Designing a nanobody against a thioester reductase domain

The target is a thioester reductase (TE) domain-containing protein from Acidobacteriota, and the sequence used here may be only one domain of it.

Target sequence: MADFTETIFLTGFPGFIAERLVERLATEEKQFFLLVQSQFVEKATDAIERIAAGTGTPLENFALIEGDITLPHLGISDEDLNDISGEITSVFHLAAVYDLAVDKETAFRVNLEGTRNVNDFCRKLPNLRRYNYISTCYVAGKRRLSK

The site spans helices, strands and loops, where acidic side chains lie among hydrophobic ones. The binder is a 126-residue nanobody with three variable loops, CDR1 to CDR3.

Starting nanobody: QVQLVESGGGLVQAGDSLRLSCAASGRTSSNYAMAWFRQAPGKEREFVAAIKLSGGTTYYADSVRGRFTISKDNAKNTVNLRMNSLKSEDTAIYYCAATRLISRKSIGREGLYTYWGQGTQVTVSS

Modelled complex:
Amino acid sequence: MADFTETIFLTGFPGFIAERLVERLATEEKQFFLLVQSQFVEKATDAIERIAAGTGTPLENFALIEGDITLPHLGISDEDLNDISGEITSVFHLAAVYDLAVDKETAFRVNLEGTRNVNDFCRKLPNLRRYNYISTCYVAGKRRLSK
Amino acid sequence: QVQLVESGGGLVQAGDSLRLSCAASGRTSSNYAMAWFRQAPGKEREFVAAIKLSGGTTYYADSVRGRFTISKDNAKNTVNLRMNSLKSEDTAIYYCAATRLISRKSIGREGLYTYWGQGTQVTVSS
Repeated sequence: MADFTETIFLTGFPGFIAERLVERLATEEKQFFLLVQSQFVEKATDAIERIAAGTGTPLENFALIEGDITLPHLGISDEDLNDISGEITSVFHLAAVYDLAVDKETAFRVNLEGTRNVNDFCRKLPNLRRYNYISTCYVAGKRRLSK
Repeated sequence: QVQLVESGGGLVQAGDSLRLSCAASGRTSSNYAMAWFRQAPGKEREFVAAIKLSGGTTYYADSVRGRFTISKDNAKNTVNLRMNSLKSEDTAIYYCAATRLISRKSIGREGLYTYWGQGTQVTVSS
């Protein structure tokens, strides 16, 4: 029962887009390591409970990893890096901060620095098979998401 | 799914020692943390101790530090709480809990634990 065919490391969780994506990806055979900032850990816990219930995916398929993409090693401790690095086979990096109350220049700089840190993290993953970069664009007024 | 079963509770005298065990069944891995919480009558449930399964790093509430020891036995898939120098204020239902949260800063917050045992009563008389 503990055999996964894919272990997905995902940034940008919790959040509207990230939660919909995890809902679409969740299967019995996939494990998720969700990078979550400290202030959002309770919201993320609630979100994975809802996702697990709504998709029928066992709750144990989802793990929360406390961290921050703006920090070296994504703010993940060396002990935790040792625990997860060998298992990760796919990365989904969601590069969007326009849901935050910040100006556009600050949001762009945070996304660029964060994406650089995620790329550095990925280079150290020995079993990584897929890297998915997901960009969302938000223009003045309501618009469709771009890929 | 992870199931947790506590054992070892009972009635003891103040100053005595007691050992609680928590057996985990189902899928567990090195990226779990396991903890003990306790709830005295009329009080909110409070953190007691936790251990990360990967490196065995331990955490204690100030009220039990130096008296209680949490340990793991990976071969038996159990976590143990050795309670020494018991006091009447240690009287409570003791719950085992587990989470796949990987963080030392949040390890004592009960809202982060997704699996819970049924609890075992510890009563310390004077």

Numbering runs sequentially along each chain, without an antibody scheme. Substitutions are always in the binder, and target residues are identified as such. Each step alters the incumbent, the best design so far. All structures and outcomes are computational predictions, untested by experiment.

Step 1 makes R100H, K105R and Y115V in CDR3, and predicted affinity is lower. R100 had hydrogen bonded to target Q31 and the backbone of E60 and L64, Y115 had bonded to target E60, and K105 had only grazed target E66. The variant has no reliable pose, so the cause is uncertain, though valine cannot replace tyrosine's side-chain bond. The starting design stays.

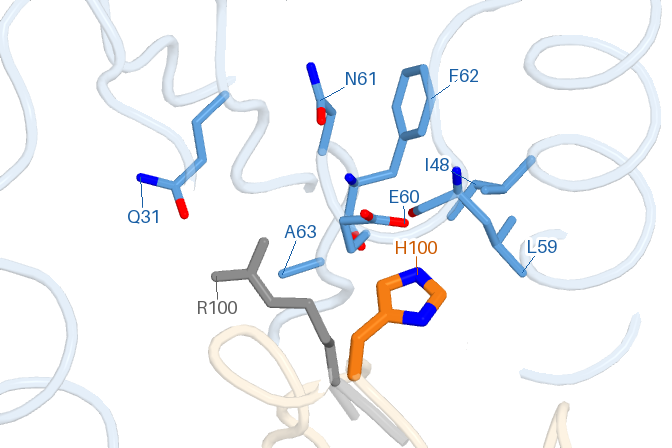
R100H is shown near target Q31, E60 and A63, with the old side chain gray, the new one orange and target residues blue. The close-ups each come from a single predicted structure, whose polar contacts are dashed; the text goes by what most predictions agree on, which may be fewer bonds.

Step 2 pairs R100H with I102F, and the modelled interaction gets weaker. In the incumbent, CDR3 residue I102 pairs its backbone with target L64 and E66, like an added strand, while packing against I65 and D80. A phenyl ring might fit poorly there, but no dependable complex emerges and R100H could equally be responsible.

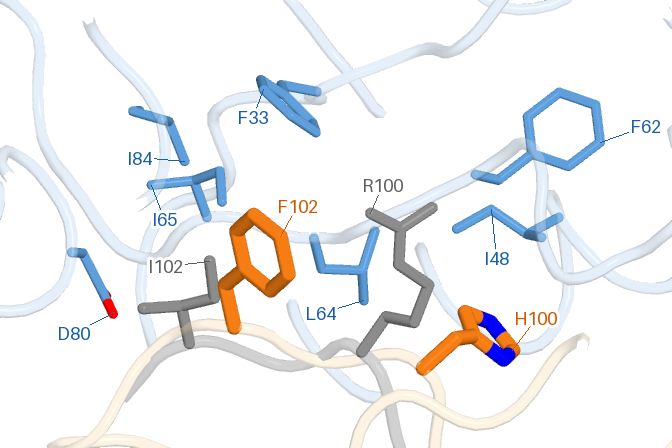
I102F and R100H are shown with target F62, L64, I65 and D80.

Step 3 tries S106R alone in CDR3, and predicted affinity decreases. Serine had hydrogen bonded to target E66. Arginine might seem a natural partner for glutamate, yet the variant cannot be placed with confidence. Perhaps a short hydroxyl side chain fits where a long one has no room.

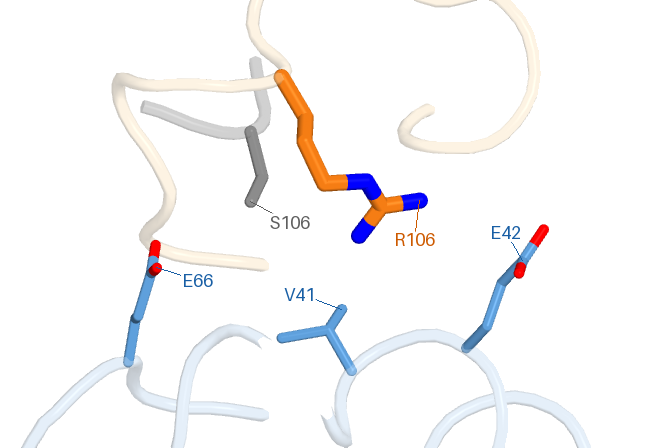
S106R is shown with target V41, E42 and E66.

Step 4 combines I102W and R109D in CDR3, and the variant is inferior by the score. Tryptophan adds bulk where I102 meets target I65, while aspartate reverses the charge that formed a salt bridge with target E42. Either could be harmful, and without a trustworthy pose both explanations remain conjecture.

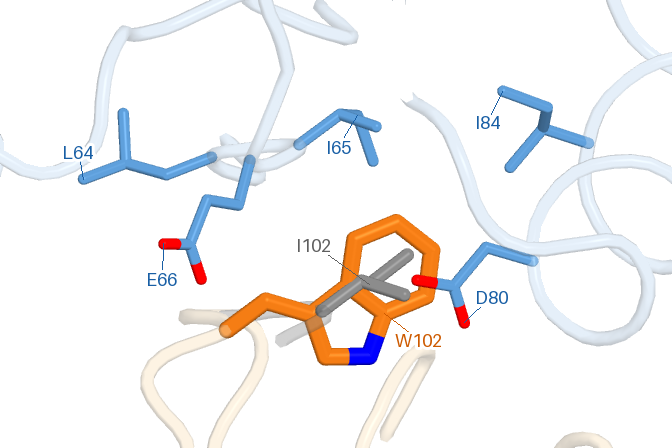
I102W is shown with target L64, I65, E66, D80 and I84.

Step 5 makes L112I in CDR3, and predicted affinity is much higher. Both isomers pack against target V41, and binder T114 gains contact with target E49. Isoleucine branches closer to the backbone and may settle the loop differently, although the contacts hardly explain so large a gain. This variant becomes the incumbent.

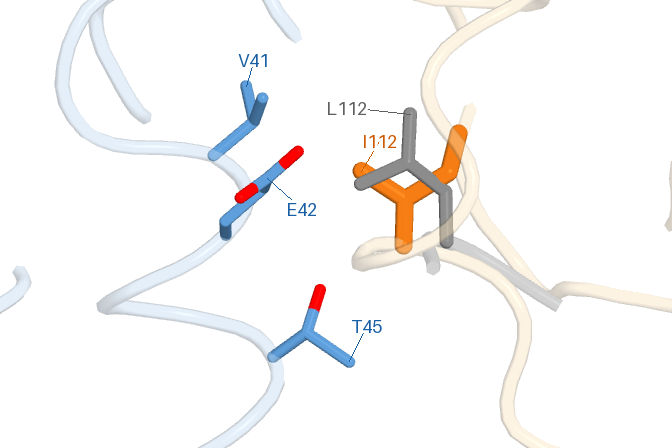
L112I is shown with target V41, E42 and T45.

Step 6 introduces I102Y and G111E in CDR3, and the result is expected to be a much weaker binder. Tyrosine keeps the backbone pairing and additionally reaches target I84. Glutamate, replacing a glycine that scarcely met the target, presses against target E42, and T114 loses its contact with target E49. Repulsion between the glutamates is a plausible cause, but neither substitution is tested alone.

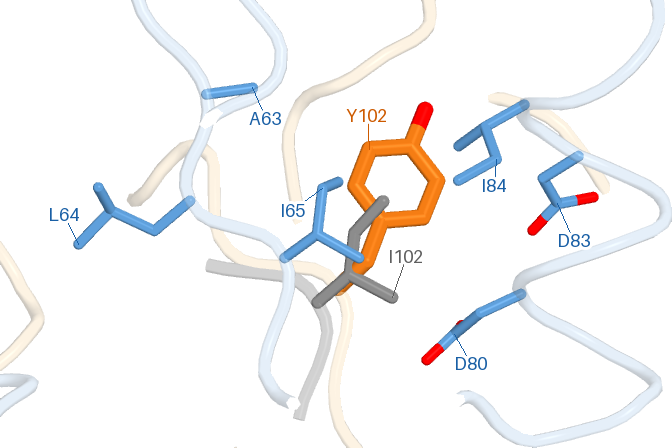
I102Y is shown with target L64, I65, D80 and I84.

Step 7 makes L101P, E110P and T114H in CDR3, and predicted affinity decreases. H114 adds a hydrogen bond to target E49 and packing on T45, while position 110 remains without a stable contact. P101 largely loses leucine's packing on target L64, and both neighbors, R100 and I102, lose their backbone bonds to that residue. Proline's constrained backbone may distort the pairing enough to outweigh histidine's gains.

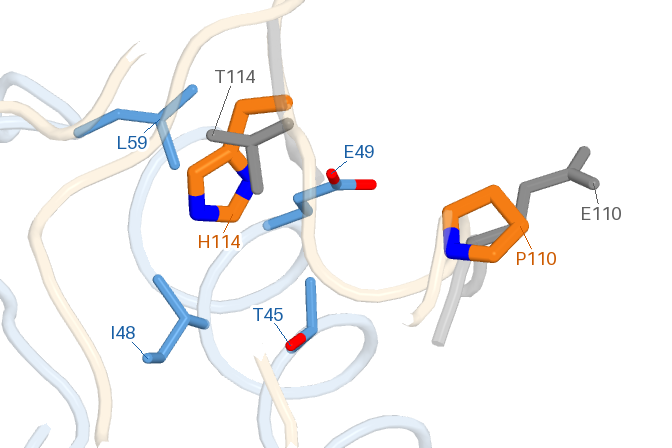
T114H and E110P are shown with target T45, I48, E49 and L59.

Step 8 tests R27E in CDR1, and the modelled interaction gets weaker. Arginine had rested against target E60, and glutamate does too, now bringing like charges together. Because this substitution comes alone, it is good evidence that an acid is unwelcome here.

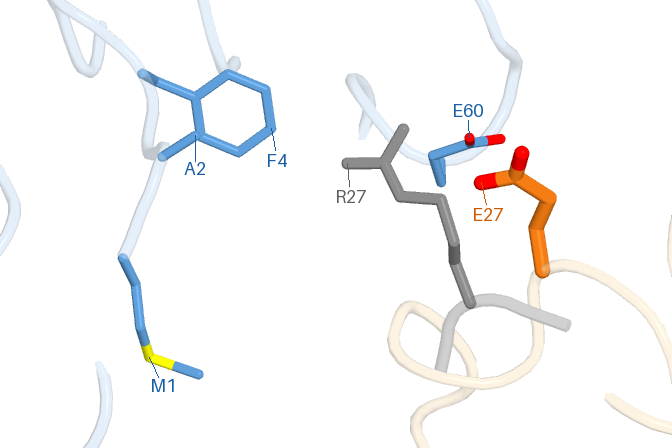
R27E is shown with target A2, F4 and E60.

Step 9 joins Y32L in CDR1 with Y115H in CDR3, and predicted affinity increases. Y32 had only brushed target E60, whereas leucine packs on target A63, a suitably nonpolar partner. H115 gives up most of tyrosine's contact with target L59. Elsewhere, R100 gains packing on target I48, and the backbones of R104 and K105 bond to target E66. The credit cannot be divided, and both substitutions enter the incumbent.

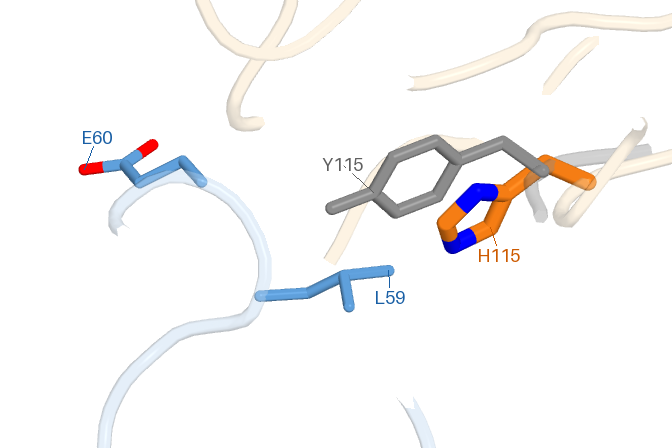
Y115H is shown with target L59 and E60.

Step 10 makes T57K in CDR2 with S103Y and T114E in CDR3, and predicted affinity is far lower. T57 had hydrogen bonded to target E79, S103 had bonded to target E66, and T114 had packed on target E49 and L59. No credible pose is found. Crowding by tyrosine and repulsion between E114 and target E49 are both possible.

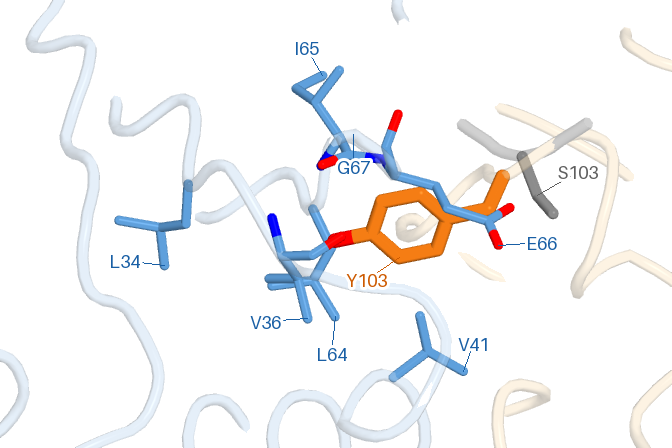
S103Y is laid onto the earlier design's pose, with target V36, L64 and E66.

Step 11 brings K105N and G111Y into CDR3, and the variant is far inferior by the score. Tyrosine adds packing on target V41 and E42. N105 touches target E66 but lacks lysine's backbone bond, and the backbones of R104 and S106 also let go of that glutamate. R27 loses a salt bridge to target E60. The extra packing apparently fails to repay the lost polar contacts.

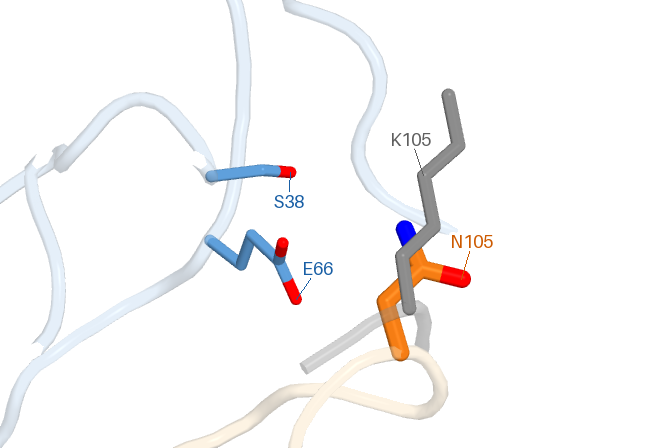
K105N is shown with target S38 and E66.

Step 12 combines G55R in CDR2 with R100M and R109G in CDR3, and the modelled interaction gets much weaker. R55 forms a salt bridge with target D83, which glycine could not. Methionine keeps packing on target I48 and L59 but loses arginine's bonds to the target backbone at E60 and F62. G109 abandons target S38 and V41, and several backbone bonds to target E66 vanish. These CDR3 losses probably outweigh the new bridge.

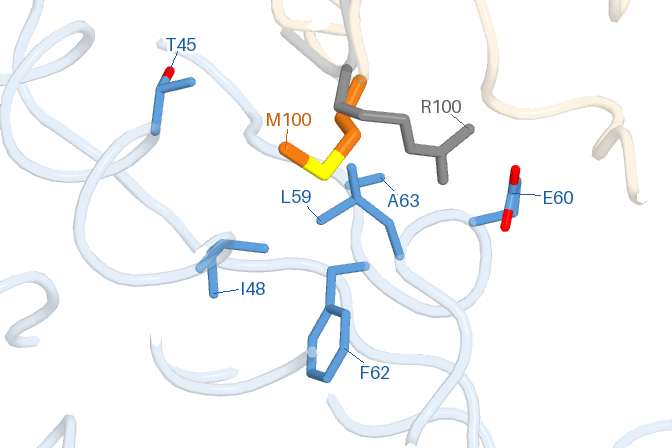
R100M is shown with target I48, L59, E60 and F62.

Step 13 makes R27T in CDR1 and L101N in CDR3, and predicted affinity falls sharply. Threonine cannot preserve R27's salt bridge to target E60, and asparagine puts a polar amide where leucine packed on target V41, L64 and E66. The variant's placement is unreliable, leaving the share of each unknown.

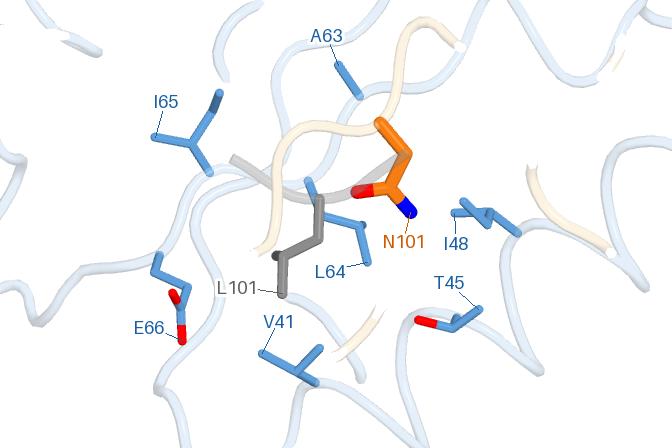
L101N is shown with target V41, L64, I65 and E66.

Step 14 pairs L101P with T114A in CDR3, and the result is expected to be a far weaker binder. Both shorten side chains that packed against the target, L101 around V41 and L64, and T114 on E49 and L59. Proline may again disturb the backbone pairing, but there is no convincing pose to confirm it.

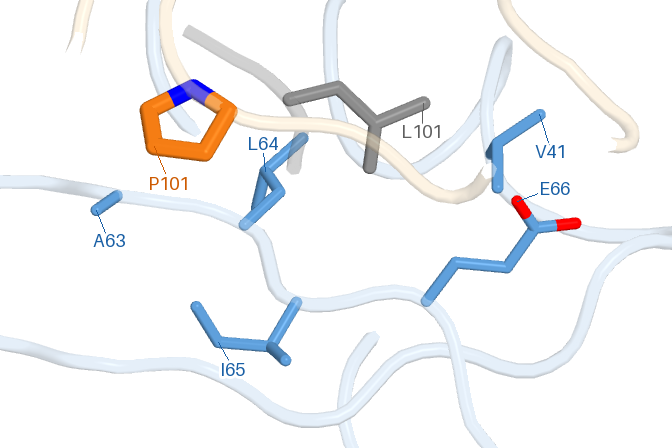
L101P is laid onto the earlier design's pose, with target V41, L64 and E66.

Step 15 makes L32E in CDR1, G55K in CDR2 and R100N in CDR3, and predicted affinity is much lower. E32 loses leucine's packing on target A63 and barely reaches E60. K55 forms a salt bridge with target D83. N100 still bonds to the target backbone but no longer packs on L59 and E60, while R104 and K105 lose their bonds to target E66. Reduced packing and lost positive charge at position 100 may both matter.

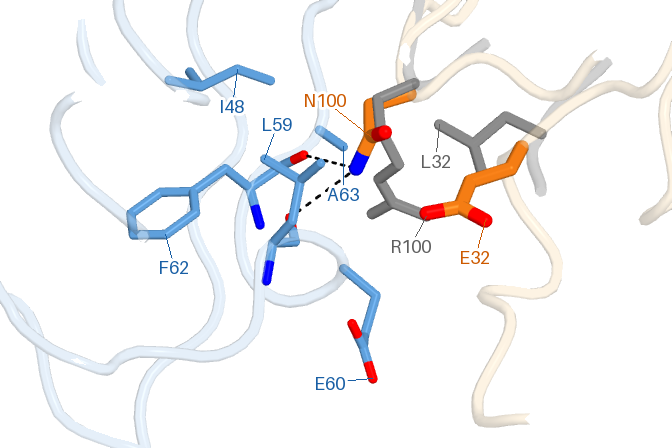
R100N and L32E are shown with target I48, L59, E60 and A63.

Step 16 combines G55R and T57H in CDR2 with R104T in CDR3, and the modelled interaction gets stronger. The pose shifts. In place of glycine's slight contact with target E79, R55 forms salt bridges with target D83 and E87. H57 trades threonine's bond to target E79 for packing there and a bond to D83. T104 exchanges a backbone bond to target E66 for bonds to S77 and D80.

Meanwhile R27 loses its bridge to target E60, and binder N31 bonds to the target backbone at E60 and F62. Hydrogen-bond donors plausibly suit the acidic helix around target D83, though G55R also appeared in a losing combination and cannot take sole credit. All three substitutions are carried forward.

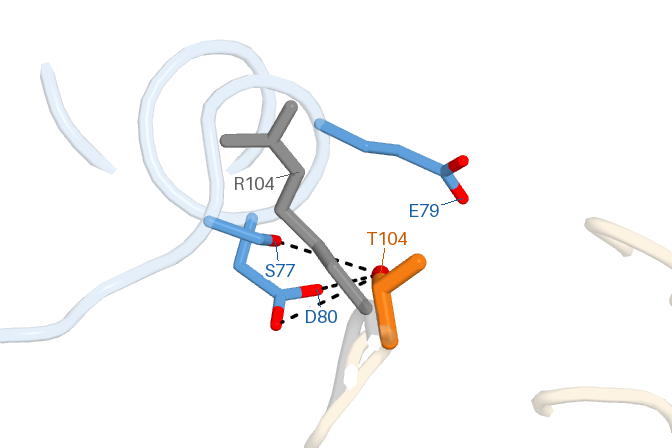
R104T is shown with target S77, E79 and D80, the old binder laid onto the new pose.

Step 17 makes T28A in CDR1 and R100V in CDR3, and predicted affinity decreases greatly. Position 28 is marginal to the interface before and after. In the incumbent, R100 packs along target T45, I48 and E49 and forms a salt bridge with E49. Valine packs on target I48, L59 and L64 and makes a backbone bond to L64, but cannot replace the charge. The pose moves and R55 loses target E87, suggesting that R100 helps position the whole binder.

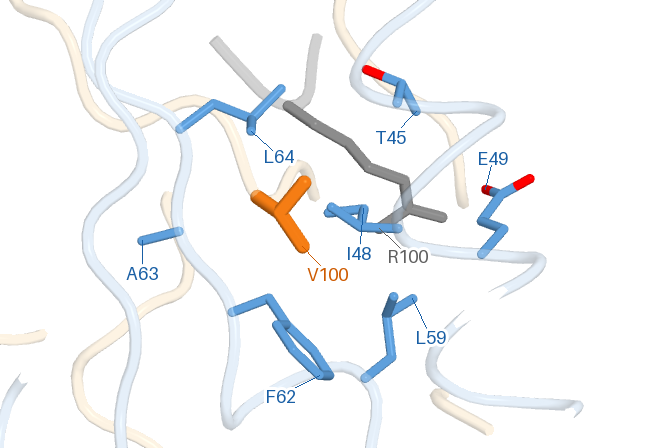
R100V is shown with target T45, I48, E49, L59 and L64.

Step 18 tests L101N alone in CDR3, and the variant is far inferior by the score. Leucine had nestled among target V36, S38, V41, L64 and E66. Asparagine contacts only target E66, the pose shifts, and R55 again loses target E87. A new hydrogen bond to that E66 seems poor compensation for vacating a largely hydrophobic patch.

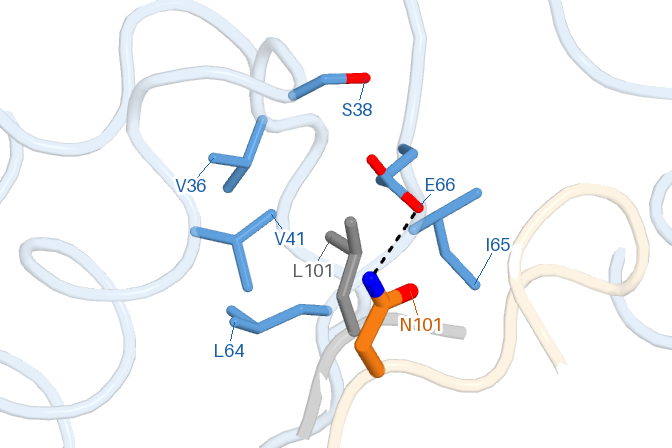
L101N is shown with target V36, S38, V41, L64 and E66.

The best design overall is the incumbent from step 16, carrying Y32L, G55R, T57H, R104T, L112I and Y115H. Its interface is modelled with confidence, and its predicted affinity is far higher than that of the start.

Final nanobody: QVQLVESGGGLVQAGDSLRLSCAASGRTSSNLAMAWFRQAPGKEREFVAAIKLSRGHTYYADSVRGRFTISKDNAKNTVNLRMNSLKSEDTAIYYCAATRLISTKSIGREGIYTHWGQGTQVTVSS

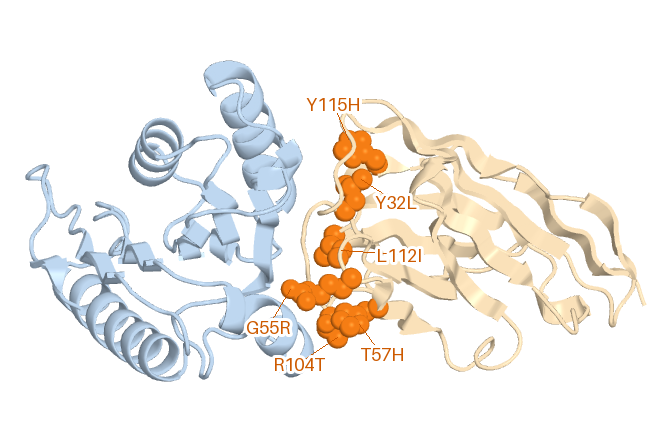
The final complex shows the target in pale blue, the binder in pale orange and the side chains that differ from the start as orange spheres.

Against this target, the predictions favor a CDR3 that pairs its backbone with the target strand at L64 and E66. Binder I102 provides that pairing, leucine at 101 covers target V36, V41 and L64, and small hydroxyl side chains at 103 and 106 bond to target E66. Arginine at 100 offers both packing and a salt bridge to target E49, and every variant replacing it fares worse, although always with other substitutions present. Isoleucine is preferred to leucine at 112.

Around this core, the predictions favor positive charges and hydrogen-bond donors facing target E79, D80, D83 and E87, supplied by binder K52, R55, H57, Y59 and T104. In CDR1, S30 and N31 bond to the target around E60. They argue against a polar residue at 101, arginine at 106 and an acid at 27. On less direct evidence, they also discourage proline at 101, aromatic rings at 102, acids facing target E42 or E49, and any added contact that costs the backbone pairing of CDR3.